Shaping an antibody against a bacterial FeoA family protein

A cysteine on a short helix, with leucines and a proline nearby, marks the site that this antibody Fv covers on its target, a bacterial FeoA family protein. Every structure and outcome here is computed, so the verdicts reflect predicted interface quality and not measured affinity.

Target sequence: MRKRTGKPCTESPAYSGRIKLIEATIGEKYIVESIDKDDPSILRKLCSMGILPGVEVIVRRKQPTIIFEVYHSRFAVDKLIGDKIYVKQLHSHS

Starting design: VH: QVQLQQSGPRLVRPSQTLSLTCAISGDSITNVGAFWSWIRQSPSRGLEWLGRTIYYLQFFNDYAVSVKSRITVNPDTSRNQFTLQLNSVTPEDTALYYCARFGLGPGGQTFDYWGQGTLVTVSS VL: QSALTQPASVSGSPGQSITISCTGTSSDDGGLDSVSWYQQHPDKAPKVLLYDVSKRPSGVSSRFSGSKSGNTASLTISGLQAEDQADYHCSSIGFVGILVFGGGTKLTVL

Modelled complex:
Amino acid sequence: MRKRTGKPCTESPAYSGRIKLIEATIGEKYIVESIDKDDPSILRKLCSMGILPGVEVIVRRKQPTIIFEVYHSRFAVDKLIGDKIYVKQLHSHS
Amino acid sequence: QVQLQQSGPRLVRPSQTLSLTCAISGDSITNVGAFWSWIRQSPSRGLEWLGRTIYYLQFFNDYAVSVKSRITVNPDTSRNQFTLQLNSVTPEDTALYYCARFGLGPGGQTFDYWGQGTLVTVSS
Amino acid sequence: QSALTQPASVSGSPGQSITISCTGTSSDDGGLDSVSWYQQHPDKAPKVLLYDVSKRPSGVSSRFSGSKSGNTASLTISGLQAEDQADYHCSSIGFVGILVFGGGTKLTVL
């Protein structure tokens, strides 16, 4: 039996799906969920840049290239490479 | 605390293979948050990044163009170490060799832990 | 990409400020946004001084600061002290994930 306590939940439902980096809302915090494994050379490039599951990412621009921040570093990738990065929304504290 | 301990011969003859080992304590060679690297230093070239091994689902190696045809970096998970193998050495390969961890954590992407260094002389 | 270019040497007197440059050859896409600086005293391994252009690890004096303009990153040491005499190296991640170092700069404190 599910129980609800007191006041309405101010927390959004957990977002359990992943989206592509390009689909992230600019300026919002996300966590890298996975990297597409089908192209080993792109996987190698992203890993060497430190873009790995669990790191926080913020998209700053989407054109002409995708610019995003990982911690305090900015990175630029073209759409082909950016389409290999999947993120999930970082749950906010309220 | 992470420590890197180097071992290997200090004198190598021309045309032979230079082989060095870097043993890791306080971290794992399969740590997704790090790259495991070899760097050398000489008066004429300064610090020169040679290559690395990276773990994510499997090991990936990357090498500097200048040595790519002669270099291998071999991870060993059972011993928690990685080796440098540089084939066909010449006196130009005489240098102080370091292993180093390139950390990916919230403290930035830097070479944050270094081995003690091994001066390797290539001479007849 | 080409190696990072640093001056071979710089000098200054105690109390002065000095700046060491690190110039890349082609990066409008933030190649130098990952630049880090290392201090190396004689017979010692390099030690991280700055990362991400301007961030200081715990324990590094605020006399060390960093900046970037265009394709050049700079390390500034204010209030120069005798113990600052050392070699200084910049490093960055290149476009294809290749790690590069500058040629190094020997700082002499007069």

Numbering is sequential along each chain. Binder residues are marked VH or VL, and unmarked residues belong to the target.

Q: What does VL D33N do in CDR-L1?

A: It scores above the start and becomes the running best. The aspartate has no steady contact, whereas the asparagine rests against S73. A neutral amide probably sits beside this strand more easily than a charged group.

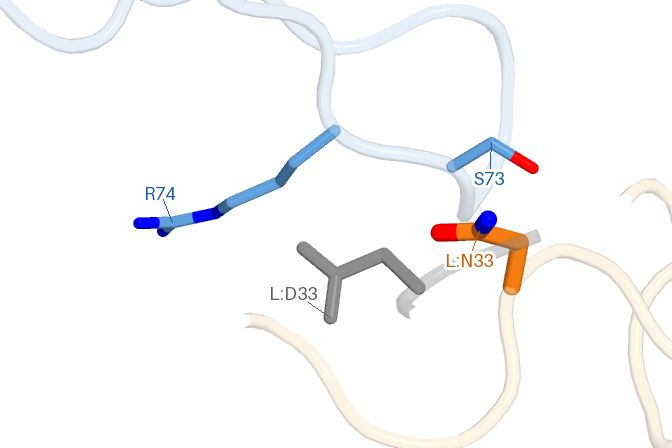
VL D33N with S73 and R74, showing the old side chain in gray, the new one in orange and target residues in blue. In every panel, a dashed line is a polar contact in that particular model; the text goes by what most predictions agree on, which may be fewer bonds.

Q: How does VH L57E/Q109F fare?

A: It scores about level, and the running best stays. VH E57 adds a salt bridge to K37, which the leucine only lies against. In CDR-H3, VH F109 keeps the glutamine's contact with Y71 and adds V70, S73 and F75. CDR-L3 gains contacts with R74 and F75, while VH F35 loses G50. The contacts do not explain why so much gain leaves the outcome unchanged.

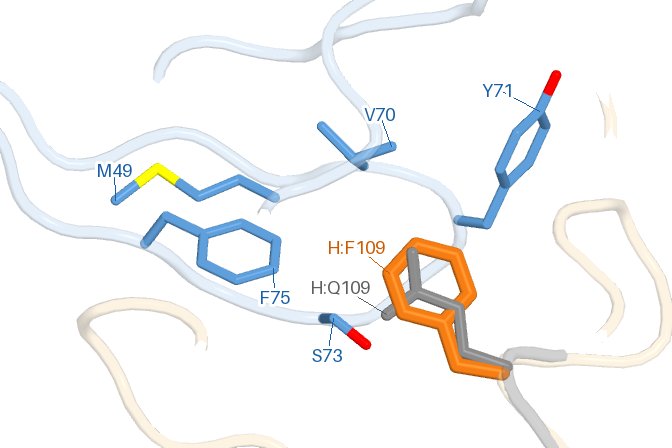
VH Q109F near V70, Y71, S73 and F75, with the old binder laid onto the new pose.

Q: What follows from VH Y56S/G105Y?

A: Predicted binding is far weaker, and no reliable complex emerges. In the running best, VH Y56 in CDR-H2 covers the hydrophobic patch of I35, L43, C47, L52 and P53, while VH G105 grazes Y71. Serine may leave the patch bare, or the new tyrosine may crowd CDR-H3.

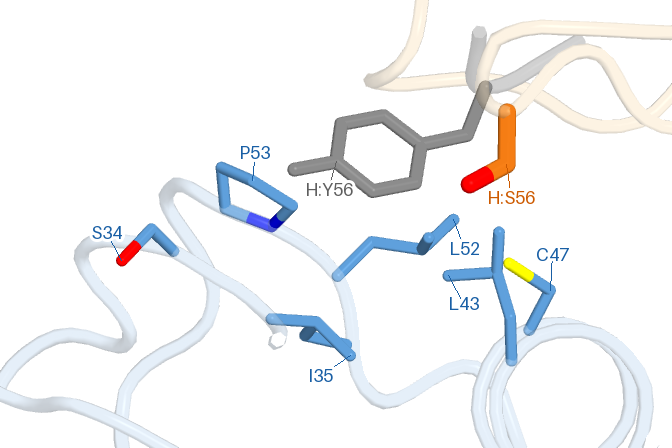
VH Y56S laid onto the earlier pose, near I35, L43, C47, L52 and P53.

Q: And VH Y56I with VL D52N?

A: This variant scores far below the running best and cannot be placed with confidence. Isoleucine is hydrophobic but lacks the ring that spans the patch. VL D52 in CDR-L2 touches Y71 and H72, with a backbone hydrogen bond to the latter, so either substitution could be responsible.

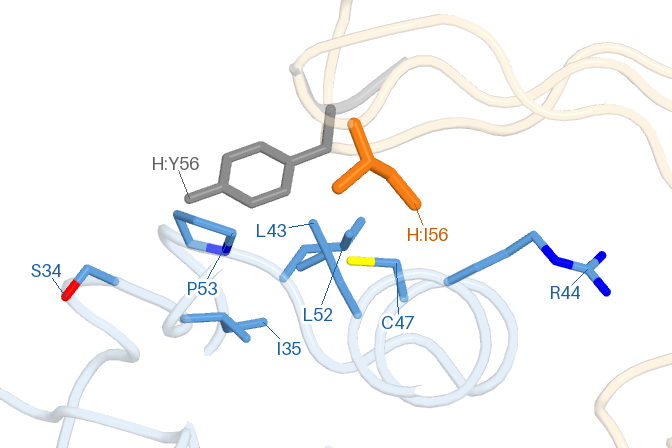
VH Y56I beside L43, C47, L52 and P53.

Q: Where does VH I54R/L57V land?

A: It scores far below the running best, with no dependable pose. VH I54 lies against C47, and VH L57 against K37. Arginine may be unwelcome beside a helix already carrying R44 and K45, and valine may fall short of K37.

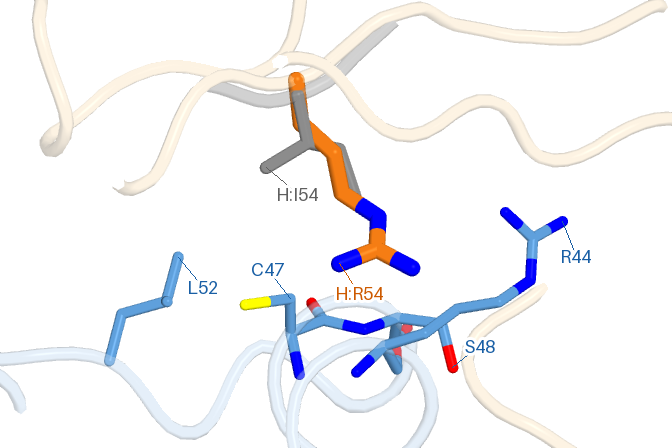
VH I54R laid onto the earlier pose, near R44, C47, S48 and L52.

Q: What about VH I54W/L104I?

A: Predicted binding is far weaker, and the binder's placement is uncertain. Tryptophan may be too large for the isoleucine's place against C47. VH L104 only brushes L52, V55 and Y71, but branching nearer the backbone could reshape CDR-H3.

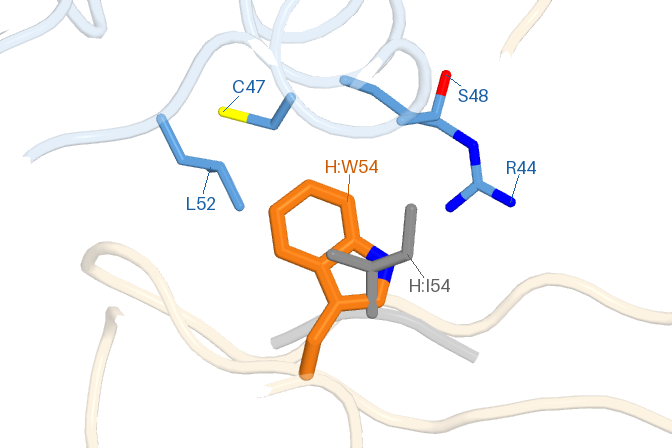
VH I54W beside R44, C47, S48 and L52.

Q: What happens with VH Q109V and VL N33H?

A: Predicted binding is about the same, and neither substitution is kept. Valine meets Y71 as glutamine does, and histidine keeps the S73 contact while reaching R74. The pair seems mostly to preserve what is already there.

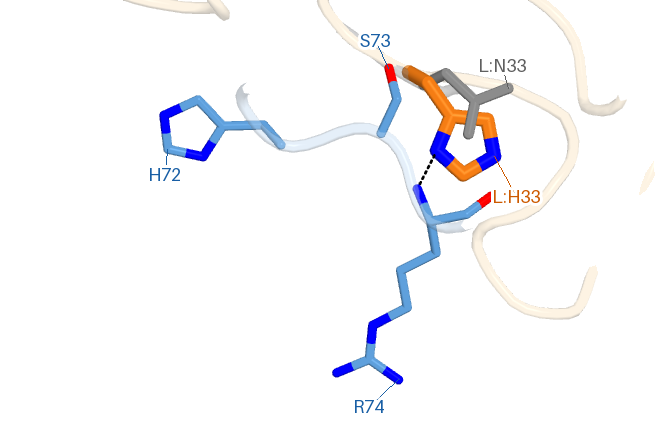
VL N33H beside H72, S73 and R74.

Q: Suppose VL N33H comes with VH F60V instead?

A: The variant scores far below the running best and yields no trustworthy complex. Since the histidine is tolerated in the previous pairing, suspicion falls on the valine. The ring of VH F60 lies across L43, R44 and C47, a stretch of helix that valine is probably too short to cover.

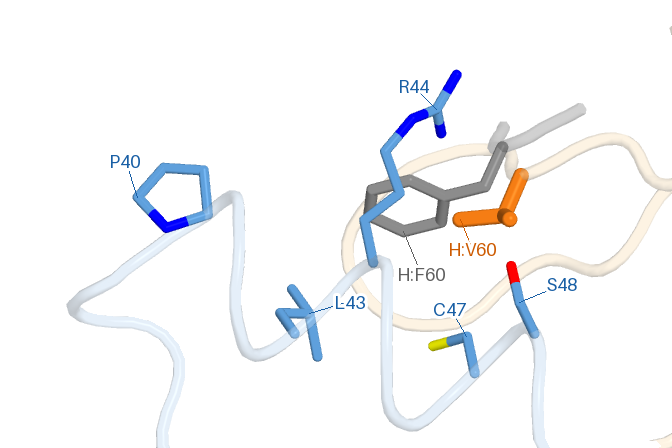
VH F60V beside L43, R44 and C47.

Q: How does VH G33R/Q109Y compare?

A: Predicted binding is stronger, and both substitutions join the running best. In CDR-H1, arginine lightly touches L52, P53, V55 and Y71, where glycine has no lasting contact. VH Y109 keeps Y71, adds F75 and hydrogen-bonds to the M49 backbone. VL I93 also gains F75, and VL F95 gains R74. Tyrosine's hydroxyl may supply something the earlier phenylalanine lacks, but the arginine could contribute too.

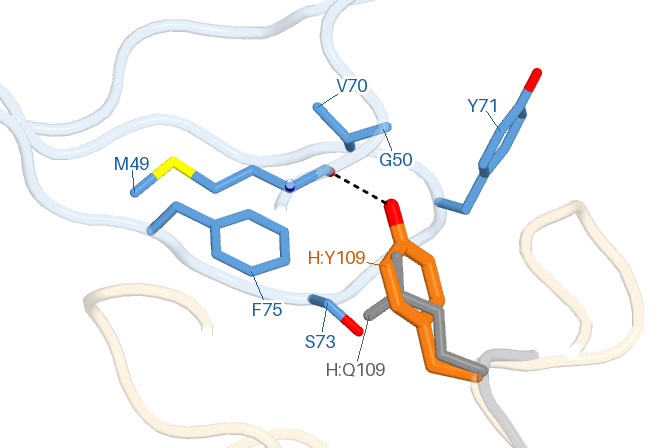
VH Q109Y near M49, Y71 and F75, with the old binder laid onto the new pose.

Q: What does VL I93R/F95S do in CDR-L3?

A: It scores below the running best. Arginine trades isoleucine's packing against F75 for a hydrogen bond to the M49 backbone. Serine merely skims F75, giving up phenylalanine's contact with R74 and its backbone-to-backbone hydrogen bond with A76. The new bond apparently cannot repay these losses.

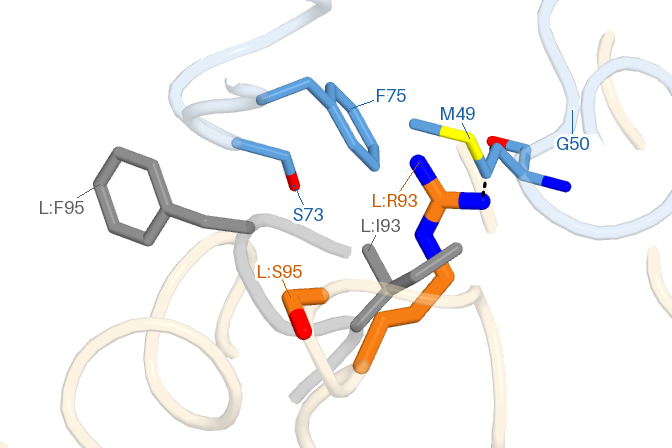
VL I93R/F95S near M49, G50, S73 and F75, with the old binder laid onto the new pose.

Q: What comes of VH R33T/F60Y?

A: Predicted binding is far weaker. Threonine loses the arginine's light contacts, while tyrosine meets L43 and R44 just as phenylalanine does. Such modest changes do not explain the size of the drop or show which substitution causes it.

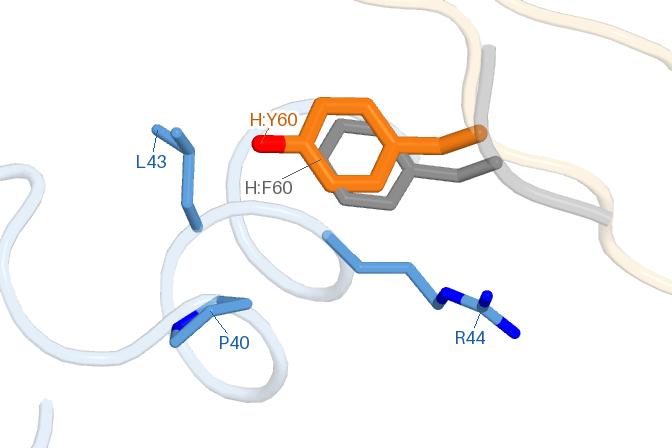
VH F60Y beside P40, L43 and R44.

Q: How does VL F95S fare alone?

A: It scores below the running best. The R74 contact and A76 hydrogen bond again give way to a faint touch on F75, so this substitution is costly by itself. The ring may help hold the loop's backbone against the target strand.

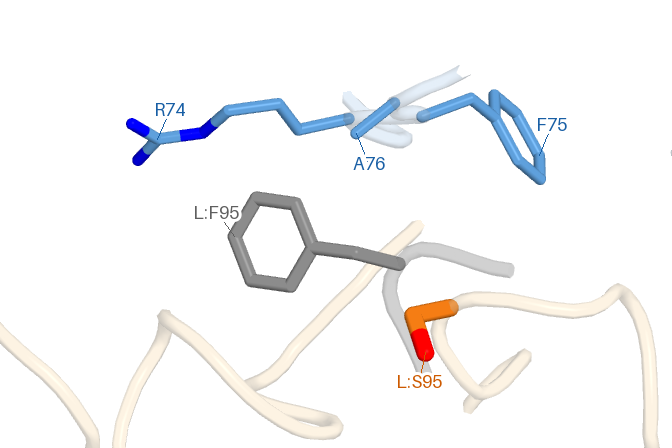
VL F95S beside R74, F75 and A76.

Q: What is the effect of VH Y56V with VL D52L?

A: The pair scores far below the running best, leaving no credible pose. Valine probably cannot match tyrosine's reach over L43, C47, L52 and P53, and leucine removes a polar neighbor of H72. Every replacement of VH Y56 so far fares badly, though always alongside another substitution.

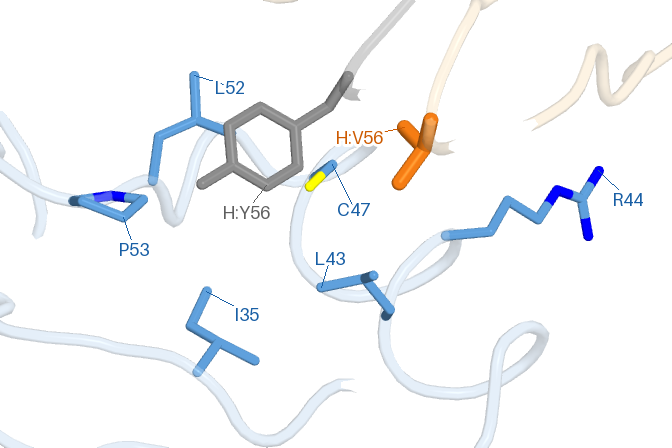
VH Y56V beside L43, C47, L52 and P53.

Q: And VL N33W?

A: Predicted binding is weaker than for the running best, where VL N33 now touches R74 and hydrogen-bonds to its backbone. Tryptophan keeps the contact but loses the bond, and VL F95 also comes off R74. A small polar group seems to suit this spot better than a bulky ring.

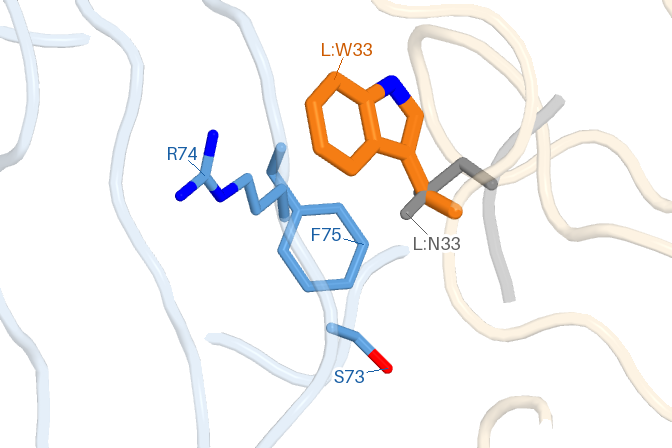
VL N33W beside S73, R74 and F75.

Q: Where does VH F35H/I54F land?

A: It scores above the running best and replaces it. VH F35 lies against C47 and S48, while histidine keeps S48 and hydrogen-bonds to the C47 backbone. VH F54 covers both residues, where isoleucine by now meets only S48. VH Y109 shifts its packing from Y71 to M49, and VL V96 gains a backbone hydrogen bond to K45. The substitutions may cooperate, one supplying a polar bond as the other takes over the packing.

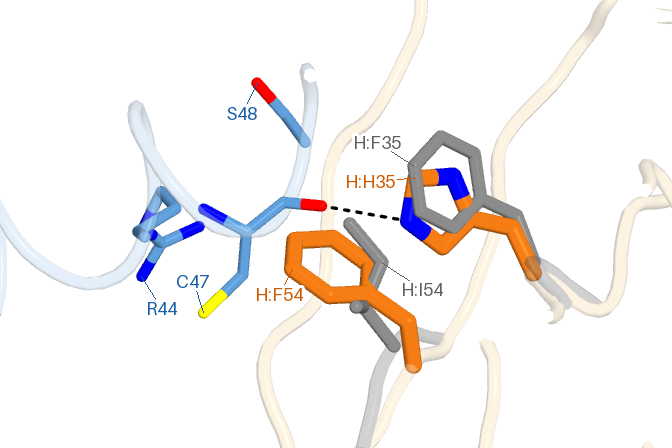
VH F35H/I54F beside R44, C47 and S48.

The overall best design carries VH G33R/F35H/I54F/Q109Y and VL D33N. It scores far above the start, and its predicted interface is moderately confident.

Final design: VH: QVQLQQSGPRLVRPSQTLSLTCAISGDSITNVRAHWSWIRQSPSRGLEWLGRTFYYLQFFNDYAVSVKSRITVNPDTSRNQFTLQLNSVTPEDTALYYCARFGLGPGGYTFDYWGQGTLVTVSS VL: QSALTQPASVSGSPGQSITISCTGTSSDDGGLNSVSWYQQHPDKAPKVLLYDVSKRPSGVSSRFSGSKSGNTASLTISGLQAEDQADYHCSSIGFVGILVFGGGTKLTVL

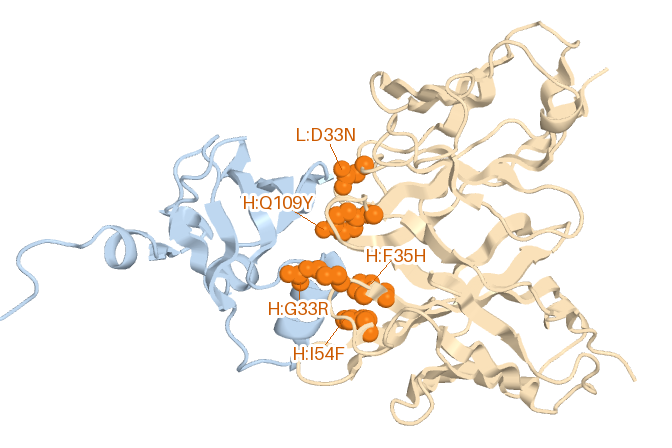
The whole final complex, with the target pale blue, the binder pale orange and side chains that differ from the start as orange spheres.

The predictions favor aromatic cover around the target's cysteine: VH Y56 over L43, C47, L52 and P53, VH F54 over C47 and S48, and VH F60 over L43 and R44. Beside them, R44 keeps a salt bridge with VH D62 and a backbone hydrogen bond with VH N61. Along the strand from S73 to A76, the favored design sets VL I93 against F75 and retains VL F95, whose backbone pairs with A76.

They also favor side chains that hydrogen-bond to the target's backbone. In the final model, VH R33 reaches P53, VH H35 reaches C47, VH Y109 reaches M49 and VL N33 reaches R74.

The predictions argue directly against VL F95S and VL N33W. With less certainty, because the substitutions come in pairs, they discourage smaller side chains at VH 56, valine or tyrosine at VH 60, and arginine or tryptophan at VH 54.